Designing an antibody against a bacterial acyltransferase

The target is the bifunctional acyl-[acyl carrier protein] synthetase/2-acylglycerophosphoethanolamine acyltransferase of Gammaproteobacteria.

Target sequence, possibly a single domain: MLLIAKVFATIKGRVKRFAKIAGEMVSLESVEQLAAKASEGNHAVVAVNDPRRGESLVLFTTDKQLDRSMLSALAKSTGVAEIAVPKDIRFLKEIPVLGSGKTDFVSLKQLAEQENN

Starting antibody Fv, with heavy chain (HC) and light chain (LC) each numbered sequentially: VH: EVQLQESGPSLVKPSQTLSLTCSVTGDSVTSNDWSWIRKFPGNKLEYMGYISYSGSTYYHPSLKSRISITRDTSKNQHYLQLSSVTTEDTATYYCANKYGFYWGEGTLVTVSA VL: DIVLTQSPATLSVTPGDSVSLSCRASQSVDVLLHWYQQKSHESPRLLIKYAKLRRSGIPSRFSGSGSGTDFTLSINSVETEDFGMYFCQQLKSNISTFGGGTKLEIK

Modelled complex:
Amino acid sequence: MLLIAKVFATIKGRVKRFAKIAGEMVSLESVEQLAAKASEGNHAVVAVNDPRRGESLVLFTTDKQLDRSMLSALAKSTGVAEIAVPKDIRFLKEIPVLGSGKTDFVSLKQLAEQENN
Amino acid sequence: EVQLQESGPSLVKPSQTLSLTCSVTGDSVTSNDWSWIRKFPGNKLEYMGYISYSGSTYYHPSLKSRISITRDTSKNQHYLQLSSVTTEDTATYYCANKYGFYWGEGTLVTVSA
Amino acid sequence: DIVLTQSPATLSVTPGDSVSLSCRASQSVDVLLHWYQQKSHESPRLLIKYAKLRRSGIPSRFSGSGSGTDFTLSINSVETEDFGMYFCQQLKSNISTFGGGTKLEIK
């Protein structure tokens, strides 16, 4: 029982690397891959609540020059839907990591839910 | 921080198979699309093909009967094999990522009897 | 194949001159075009990504413009270290292609 519940929670956490945006399912990993095509920096994408659309994307990047117009052009040319192109792109000097070295998506989601300051 | 280094023989005889290794440091071989490009005498560049992050391969149509790009995730390397070489395959061979951000130093391979 | 035609083949200039290098594609590549510099015995150095975006660390005297089929690399006030070969590359196709190059040389 307890072991099954822990395994289910782990699998569910990995499966929740998607967002529902205006009724469409978007893989957060696929959005990170789009950013990686545009830039040699490090990128991480999280979903946040959006009153109009259900969820919206926040892209964190270590590349100050990465902007939405480049991502949109790449999306068009590679057949990626425009809805999967983040509108909110934020610079971080480093992408936060856990003690394991894996991306710290919890901290990133907390940052994404903050507006300014 | 991503670094690529080509290695392999500098001289290959006609009809043999040219085999090159690209060693990747600072990134995982499964985290990028990895390509081979060659530069002929006379400064002509040819994109030979690539192996995607998922392991799918894509080859230049003029080469697809003779080319193989593979990888070894445990060694963090990817490989070029070009069979049945002729003197026209004499070139400097580069490994790079597909999007052109990272290039190796290049290695000159001469095909000569 | 998408053919990239670069012009001129050779451009002879004095340091301090401003120049434009042309790359034309046989069909639209949208903005999926890179510009590289390559000096003798060196690997290609990416200067401009996706038609107009200067790569981090590239001097501001380099700029790119264009979309579709017509692309320009501009070098404002050429410096002595800028002499060498310049190549464009289209990334629209799975198997990309390169232009034939422009040699930038001292007059």

Every structure and binding outcome here is a computed prediction, and nothing has been measured.

Suppose we drop the swap HC Tyr99Trp from the panel. Would we miss a better binder? Yes, it is predicted to bind better than the start, and it becomes the working design. In CDR-H3, the old and new rings both rest against the target's Lys37, while elsewhere the backbone of HC Ser31 gains a hydrogen bond to target Gln33. Lysine has a long hydrocarbon stem beneath its charge, and tryptophan's broader face may cover that stem more fully.

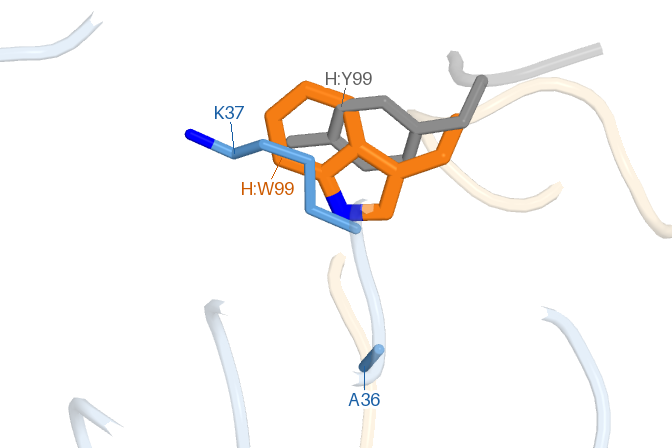
HC Tyr99Trp is shown with the old side chain in gray, the new one in orange, and target Ala36 and Lys37 in blue. These views use one predicted model apiece and draw its polar contacts as dashes; a bond that most other predictions lack is treated as absent in the text.

Does the antibody bind the target better with HC Tyr102Lys? No, predicted binding is worse, so tyrosine stays. This CDR-H3 residue lies against target Glu40 and hydrogen bonds to the backbone of target Gly41. We might expect lysine to pair with the glutamate, but it finds no lasting partner. The HC Ser31 hydrogen bond also goes, and LC Leu32 leaves target Ser77. A nearby opposite charge does not guarantee a salt bridge.

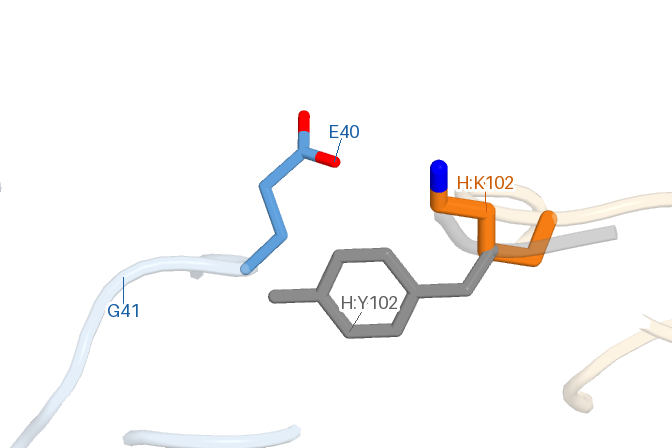
HC Tyr102Lys is shown with target Glu40 and Gly41.

How does LC Lys92Asn affect the thermodynamic favorability of binding? It goes up in the prediction, and the swap joins HC Trp99 in the working design. The CDR-L3 lysine has no steady hold on the target, whereas asparagine hydrogen bonds through its own backbone to target Ser77.

The whole antibody also shifts. HC Trp99 reaches target Leu74, and LC Asp30 and LC Leu32 settle against target Ala73. In exchange, HC Ser31, HC Tyr53 and LC Leu32 let go of target Gln33, Glu29 and Ser77, respectively. With so much moving, the gain could owe as much to the new nonpolar packing as to the hydrogen bond.

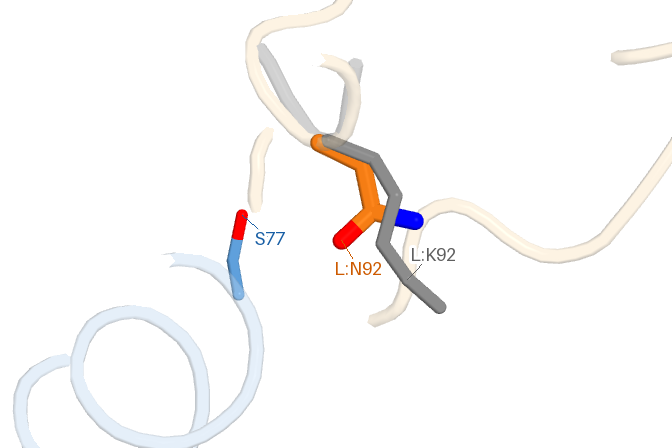
LC Lys92Asn is shown near target Ser77, with the old binder laid onto the new pose.

Does LC Tyr50Val bring stronger binding than the working design has? No, computed binding weakens sharply, and we keep tyrosine. From CDR-L2, it hydrogen bonds to the backbone of target Lys37 and packs against target Ala38, Met70 and Leu74. With valine, the antibody cannot be placed reliably, so there are no new contacts to read. A short, branched side chain presumably cannot replace the ring's reach or its hydroxyl.

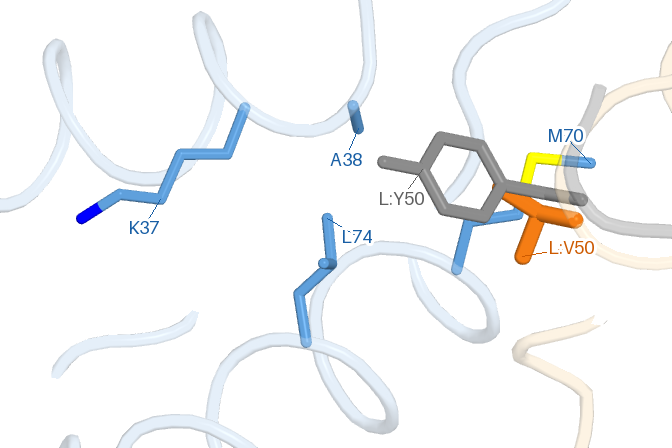
LC Tyr50Val is shown with target Lys37, Ala38, Met70 and Leu74.

Would leaving out LC Asp30Gln cost us a better binder? No, it is predicted to bind about the same, and aspartate remains. In CDR-L1, aspartate touches target Ala73. Glutamine keeps that contact, hydrogen bonds to the same residue's backbone and reaches target Lys76, but LC Asn92 loses its bond to target Ser77. The gains and the loss may simply cancel.

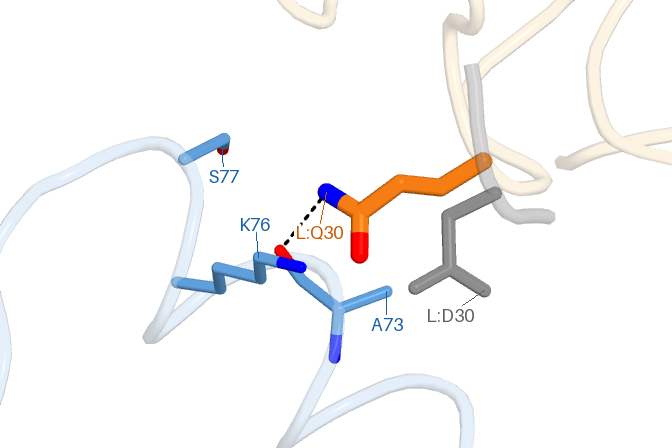
LC Asp30Gln is shown with target Ala73, Lys76 and Ser77.

Is the target bound better with LC Lys49Arg? Yes, far better by prediction, and the working design takes up this swap too. Lysine at this framework position already forms a salt bridge with target Asp63. Arginine preserves it and adds a hydrogen bond to the backbone of target Ala38. Its flat guanidinium group can donate hydrogen bonds in several directions, which probably lets it tie an acidic loop residue and a helix backbone to the same anchor.

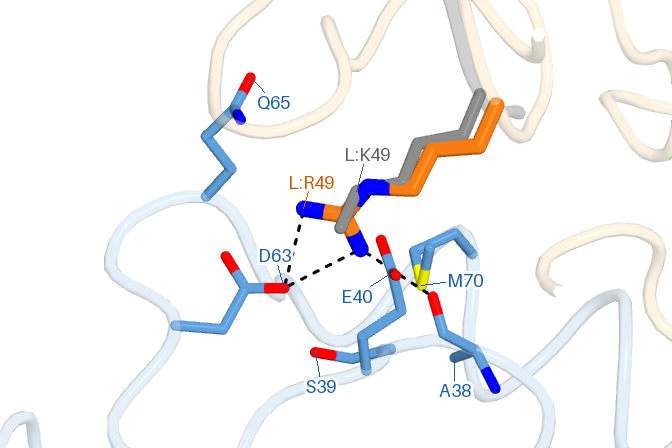
LC Lys49Arg is shown with target Ala38, Ser39, Glu40, Asp63, Gln65 and Met70.

What happens to the favorability of binding with HC Phe101His? It goes down in the model, so phenylalanine stays. This CDR-H3 ring lies along target Lys37, Ala38, Ser39 and Glu40, where a helix runs into a loop. Histidine holds on to only Ser39 and Glu40 of that stretch. A smaller, more polar ring seems less able to cover the end of the helix.

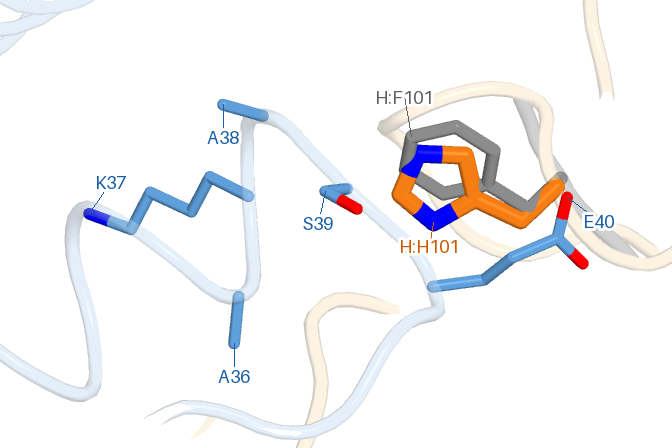
HC Phe101His is shown with the target stretch from Ala36 to Glu40.

Does HC Trp99Leu strengthen binding over the working design? No, predicted binding is much weaker, and tryptophan is retained. By now its indole spans target Lys37, Leu74 and Thr78, whereas the leucine design yields no trustworthy arrangement of the complex. Leucine is hydrophobic too, so we can infer that this site asks for something more, perhaps a broad, flat surface.

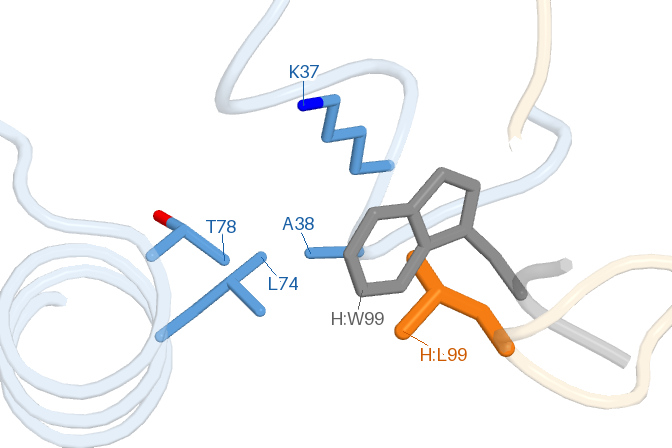
HC Trp99Leu is shown with target Lys37, Ala38, Leu74 and Thr78.

If we pass over HC Tyr53Leu, do we overlook a better binder? No, modelled binding is about the same, and the swap is not carried forward. This CDR-H2 tyrosine has no stable target contact in the working design. Leucine picks up target Gln33, while HC Trp99 loses target Thr78. An added contact need not be a net gain.

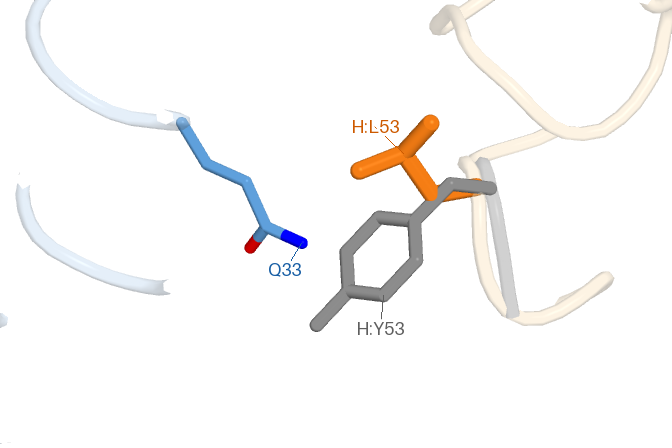
HC Tyr53Leu is shown with target Gln33.

Does the antibody bind better with LC Leu32Trp? No, it is predicted to bind far worse, so leucine stays. In CDR-L1, leucine fits against target Ala73 and Leu74. Tryptophan instead meets target Leu74 and Ser77, and the antibody moves. HC Ser31 regains its hydrogen bond to target Gln33, and HC Tyr53 meets target Glu29 and Gln33. However, HC Trp99 loses target Leu74 and Thr78, and HC Phe101 loses target Lys37. The bulky ring appears to lever CDR-H3 away from packing that matters more than the contacts recovered.

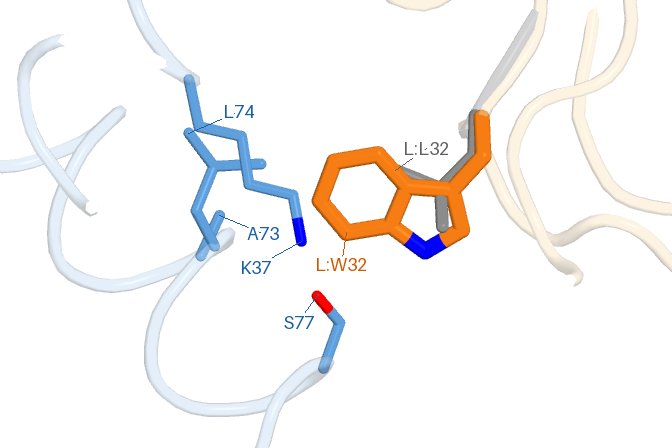
LC Leu32Trp is shown with target Lys37, Ala73, Leu74 and Ser77, with the old binder laid onto the new pose.

Which way does HC Phe101Asn move the favorability of binding? Steeply down, by prediction, and we again keep phenylalanine. Asparagine touches target Glu40 and hydrogen bonds to it, but gives up target Lys37, Ala38 and Ser39. LC Tyr50 also loses target Met70. Together with the histidine design, this suggests that broad nonpolar coverage is worth more here than a new polar bond.

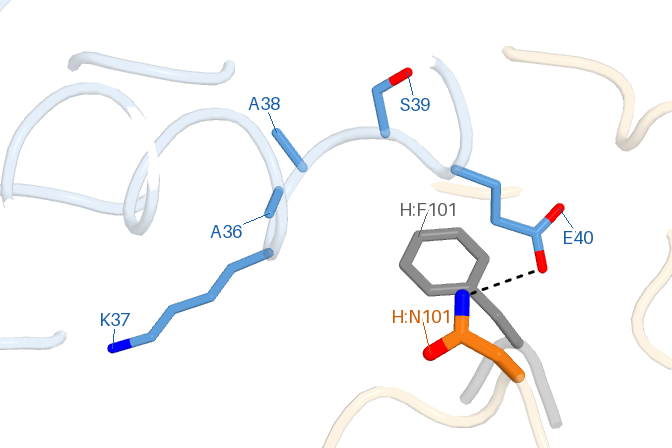
HC Phe101Asn is shown with the target stretch from Ala36 to Glu40.

Does stronger binding result from LC Asp30Ser? No, computed binding roughly matches the working design, which stays as it is. Aspartate rests on target Ala73, and the shorter serine only grazes it. Neither the negative charge nor that small contact seems to contribute much.

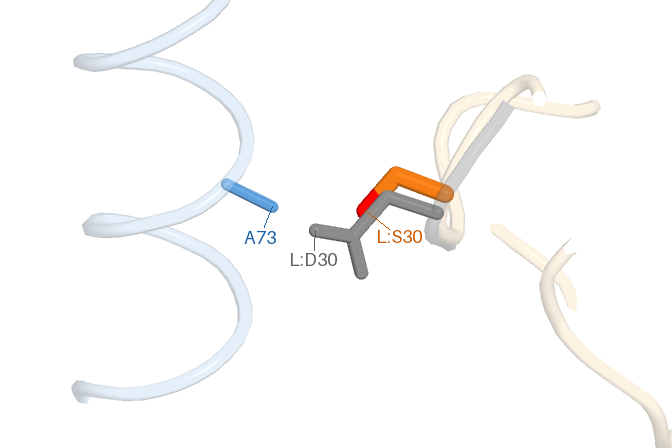
LC Asp30Ser is shown with target Ala73.

Suppose we strike HC Trp99Gln from the panel. Is a better binder lost? No, predicted binding declines, and we can let it go. Glutamine still lies against target Lys37 but lacks tryptophan's contacts with target Leu74 and Thr78, which supports the case for a large ring. Polar glutamine does less harm than leucine, though, and the contacts do not explain why.

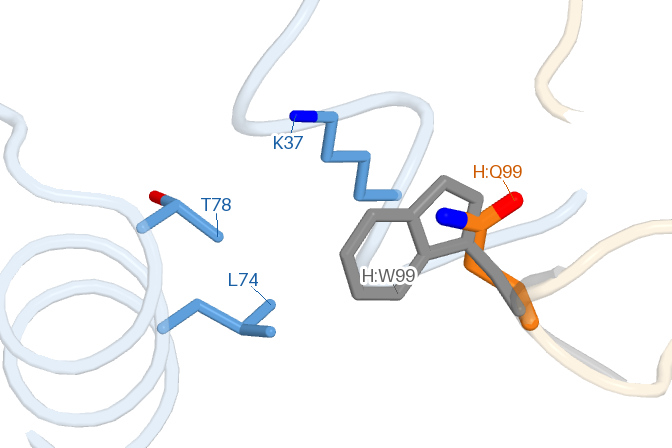
HC Trp99Gln is shown with target Lys37, Leu74 and Thr78.

Is binding any better with HC Asp33Lys? No, it is predicted to be far worse, and aspartate is kept. This CDR-H1 aspartate only brushes target Lys37. The swap puts a positive charge close to that lysine, and HC Trp99 loses target Leu74. Repulsion is the likely cause, perhaps compounded by the loss of a mild attraction. A residue can matter through its charge even when it hardly makes contact.

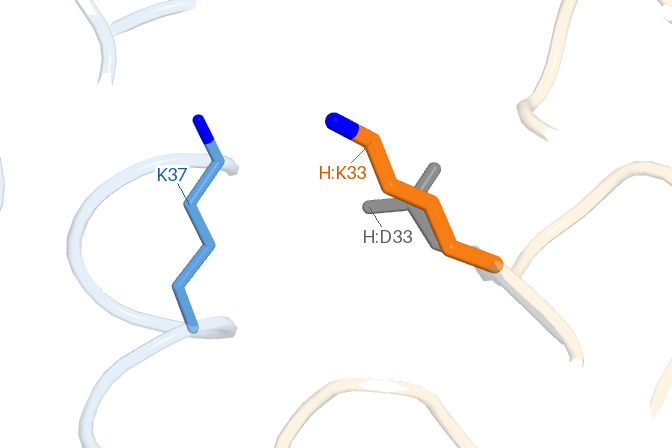
HC Asp33Lys is shown with target Lys37.

How does the favorability of binding respond to LC Asn92Gln? It is essentially unaffected in the model, so asparagine remains. The backbone hydrogen bond to target Ser77 gives way to a glancing touch. Since that bond can go at no evident cost, the earlier gain at this position may have come mainly from removing lysine and letting the antibody resettle.

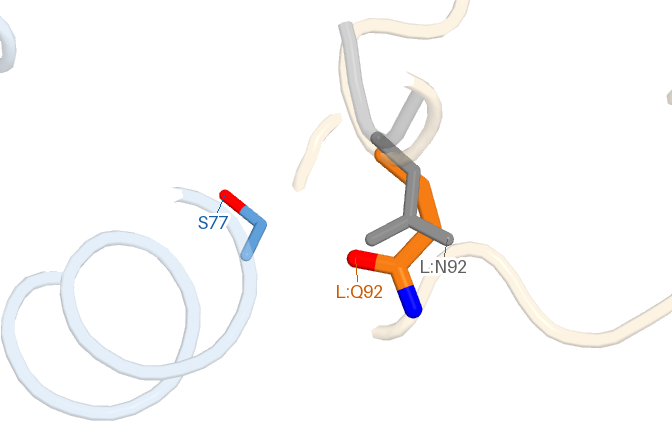
LC Asn92Gln is shown with target Ser77.

Does LC Asp30Asn give stronger binding than the working design? No, the two are expected to bind about equally, and the swap is not adopted. Asparagine has nearly the shape of aspartate without the charge, and it likewise sits against target Ala73. As with glutamine and serine, the position seems tolerant of neutral polar side chains.

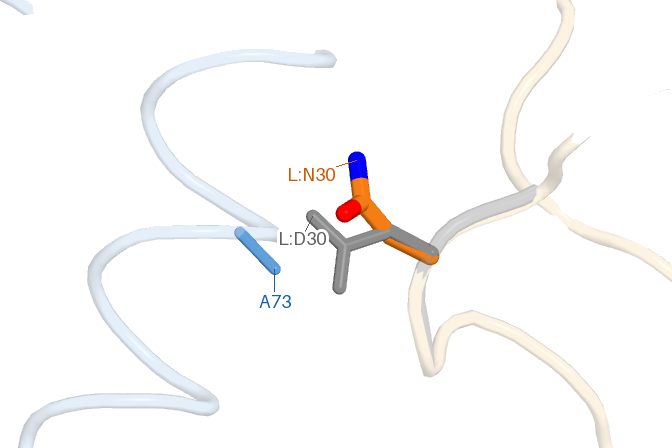
LC Asp30Asn is shown with target Ala73.

The best design overall is HC Tyr99Trp + LC Lys92Asn + LC Lys49Arg. It is predicted to bind far better than the start, and its interface is modelled with confidence.

Final sequence: VH: EVQLQESGPSLVKPSQTLSLTCSVTGDSVTSNDWSWIRKFPGNKLEYMGYISYSGSTYYHPSLKSRISITRDTSKNQHYLQLSSVTTEDTATYYCANKWGFYWGEGTLVTVSA VL: DIVLTQSPATLSVTPGDSVSLSCRASQSVDVLLHWYQQKSHESPRLLIRYAKLRRSGIPSRFSGSGSGTDFTLSINSVETEDFGMYFCQQLNSNISTFGGGTKLEIK

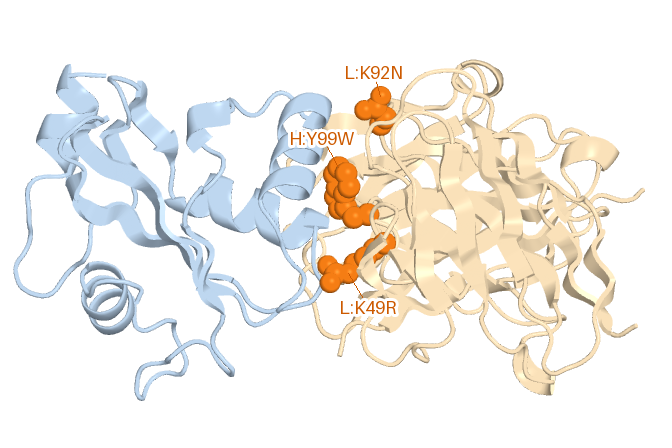
The whole final complex is shown with the target in pale blue, the binder in pale orange, and the side chains that differ from the start as orange spheres.

So what does this target want from a binder? The predictions favor aromatic coverage of the target's Lys37 to Glu40 stretch and of its helical face bearing Met70, Ala73, Leu74 and Thr78. That means a broad tryptophan at HC 99, a nonpolar phenylalanine at HC 101, and a tyrosine at LC 50 that both packs and bonds to the target backbone. Beside them, a moderately sized leucine suits LC 32, and tyrosine is preferred to lysine at HC 102.

Around that core, the predictions favor matched charges. Arginine at LC 49 engages both target Asp63 and the backbone of target Ala38. LC Arg55 pairs with target Glu40, although no swap tests its worth. LC 92 does well with a neutral amide, while LC 30 and HC 53 tolerate the replacements tried.

The predictions argue against shrinking the central rings, crowding LC 32 with tryptophan, leaving lysine at LC 92, or placing a positive charge at HC 33 beside target Lys37. They favor preserving the central packing over trading it for extra contacts at the edge.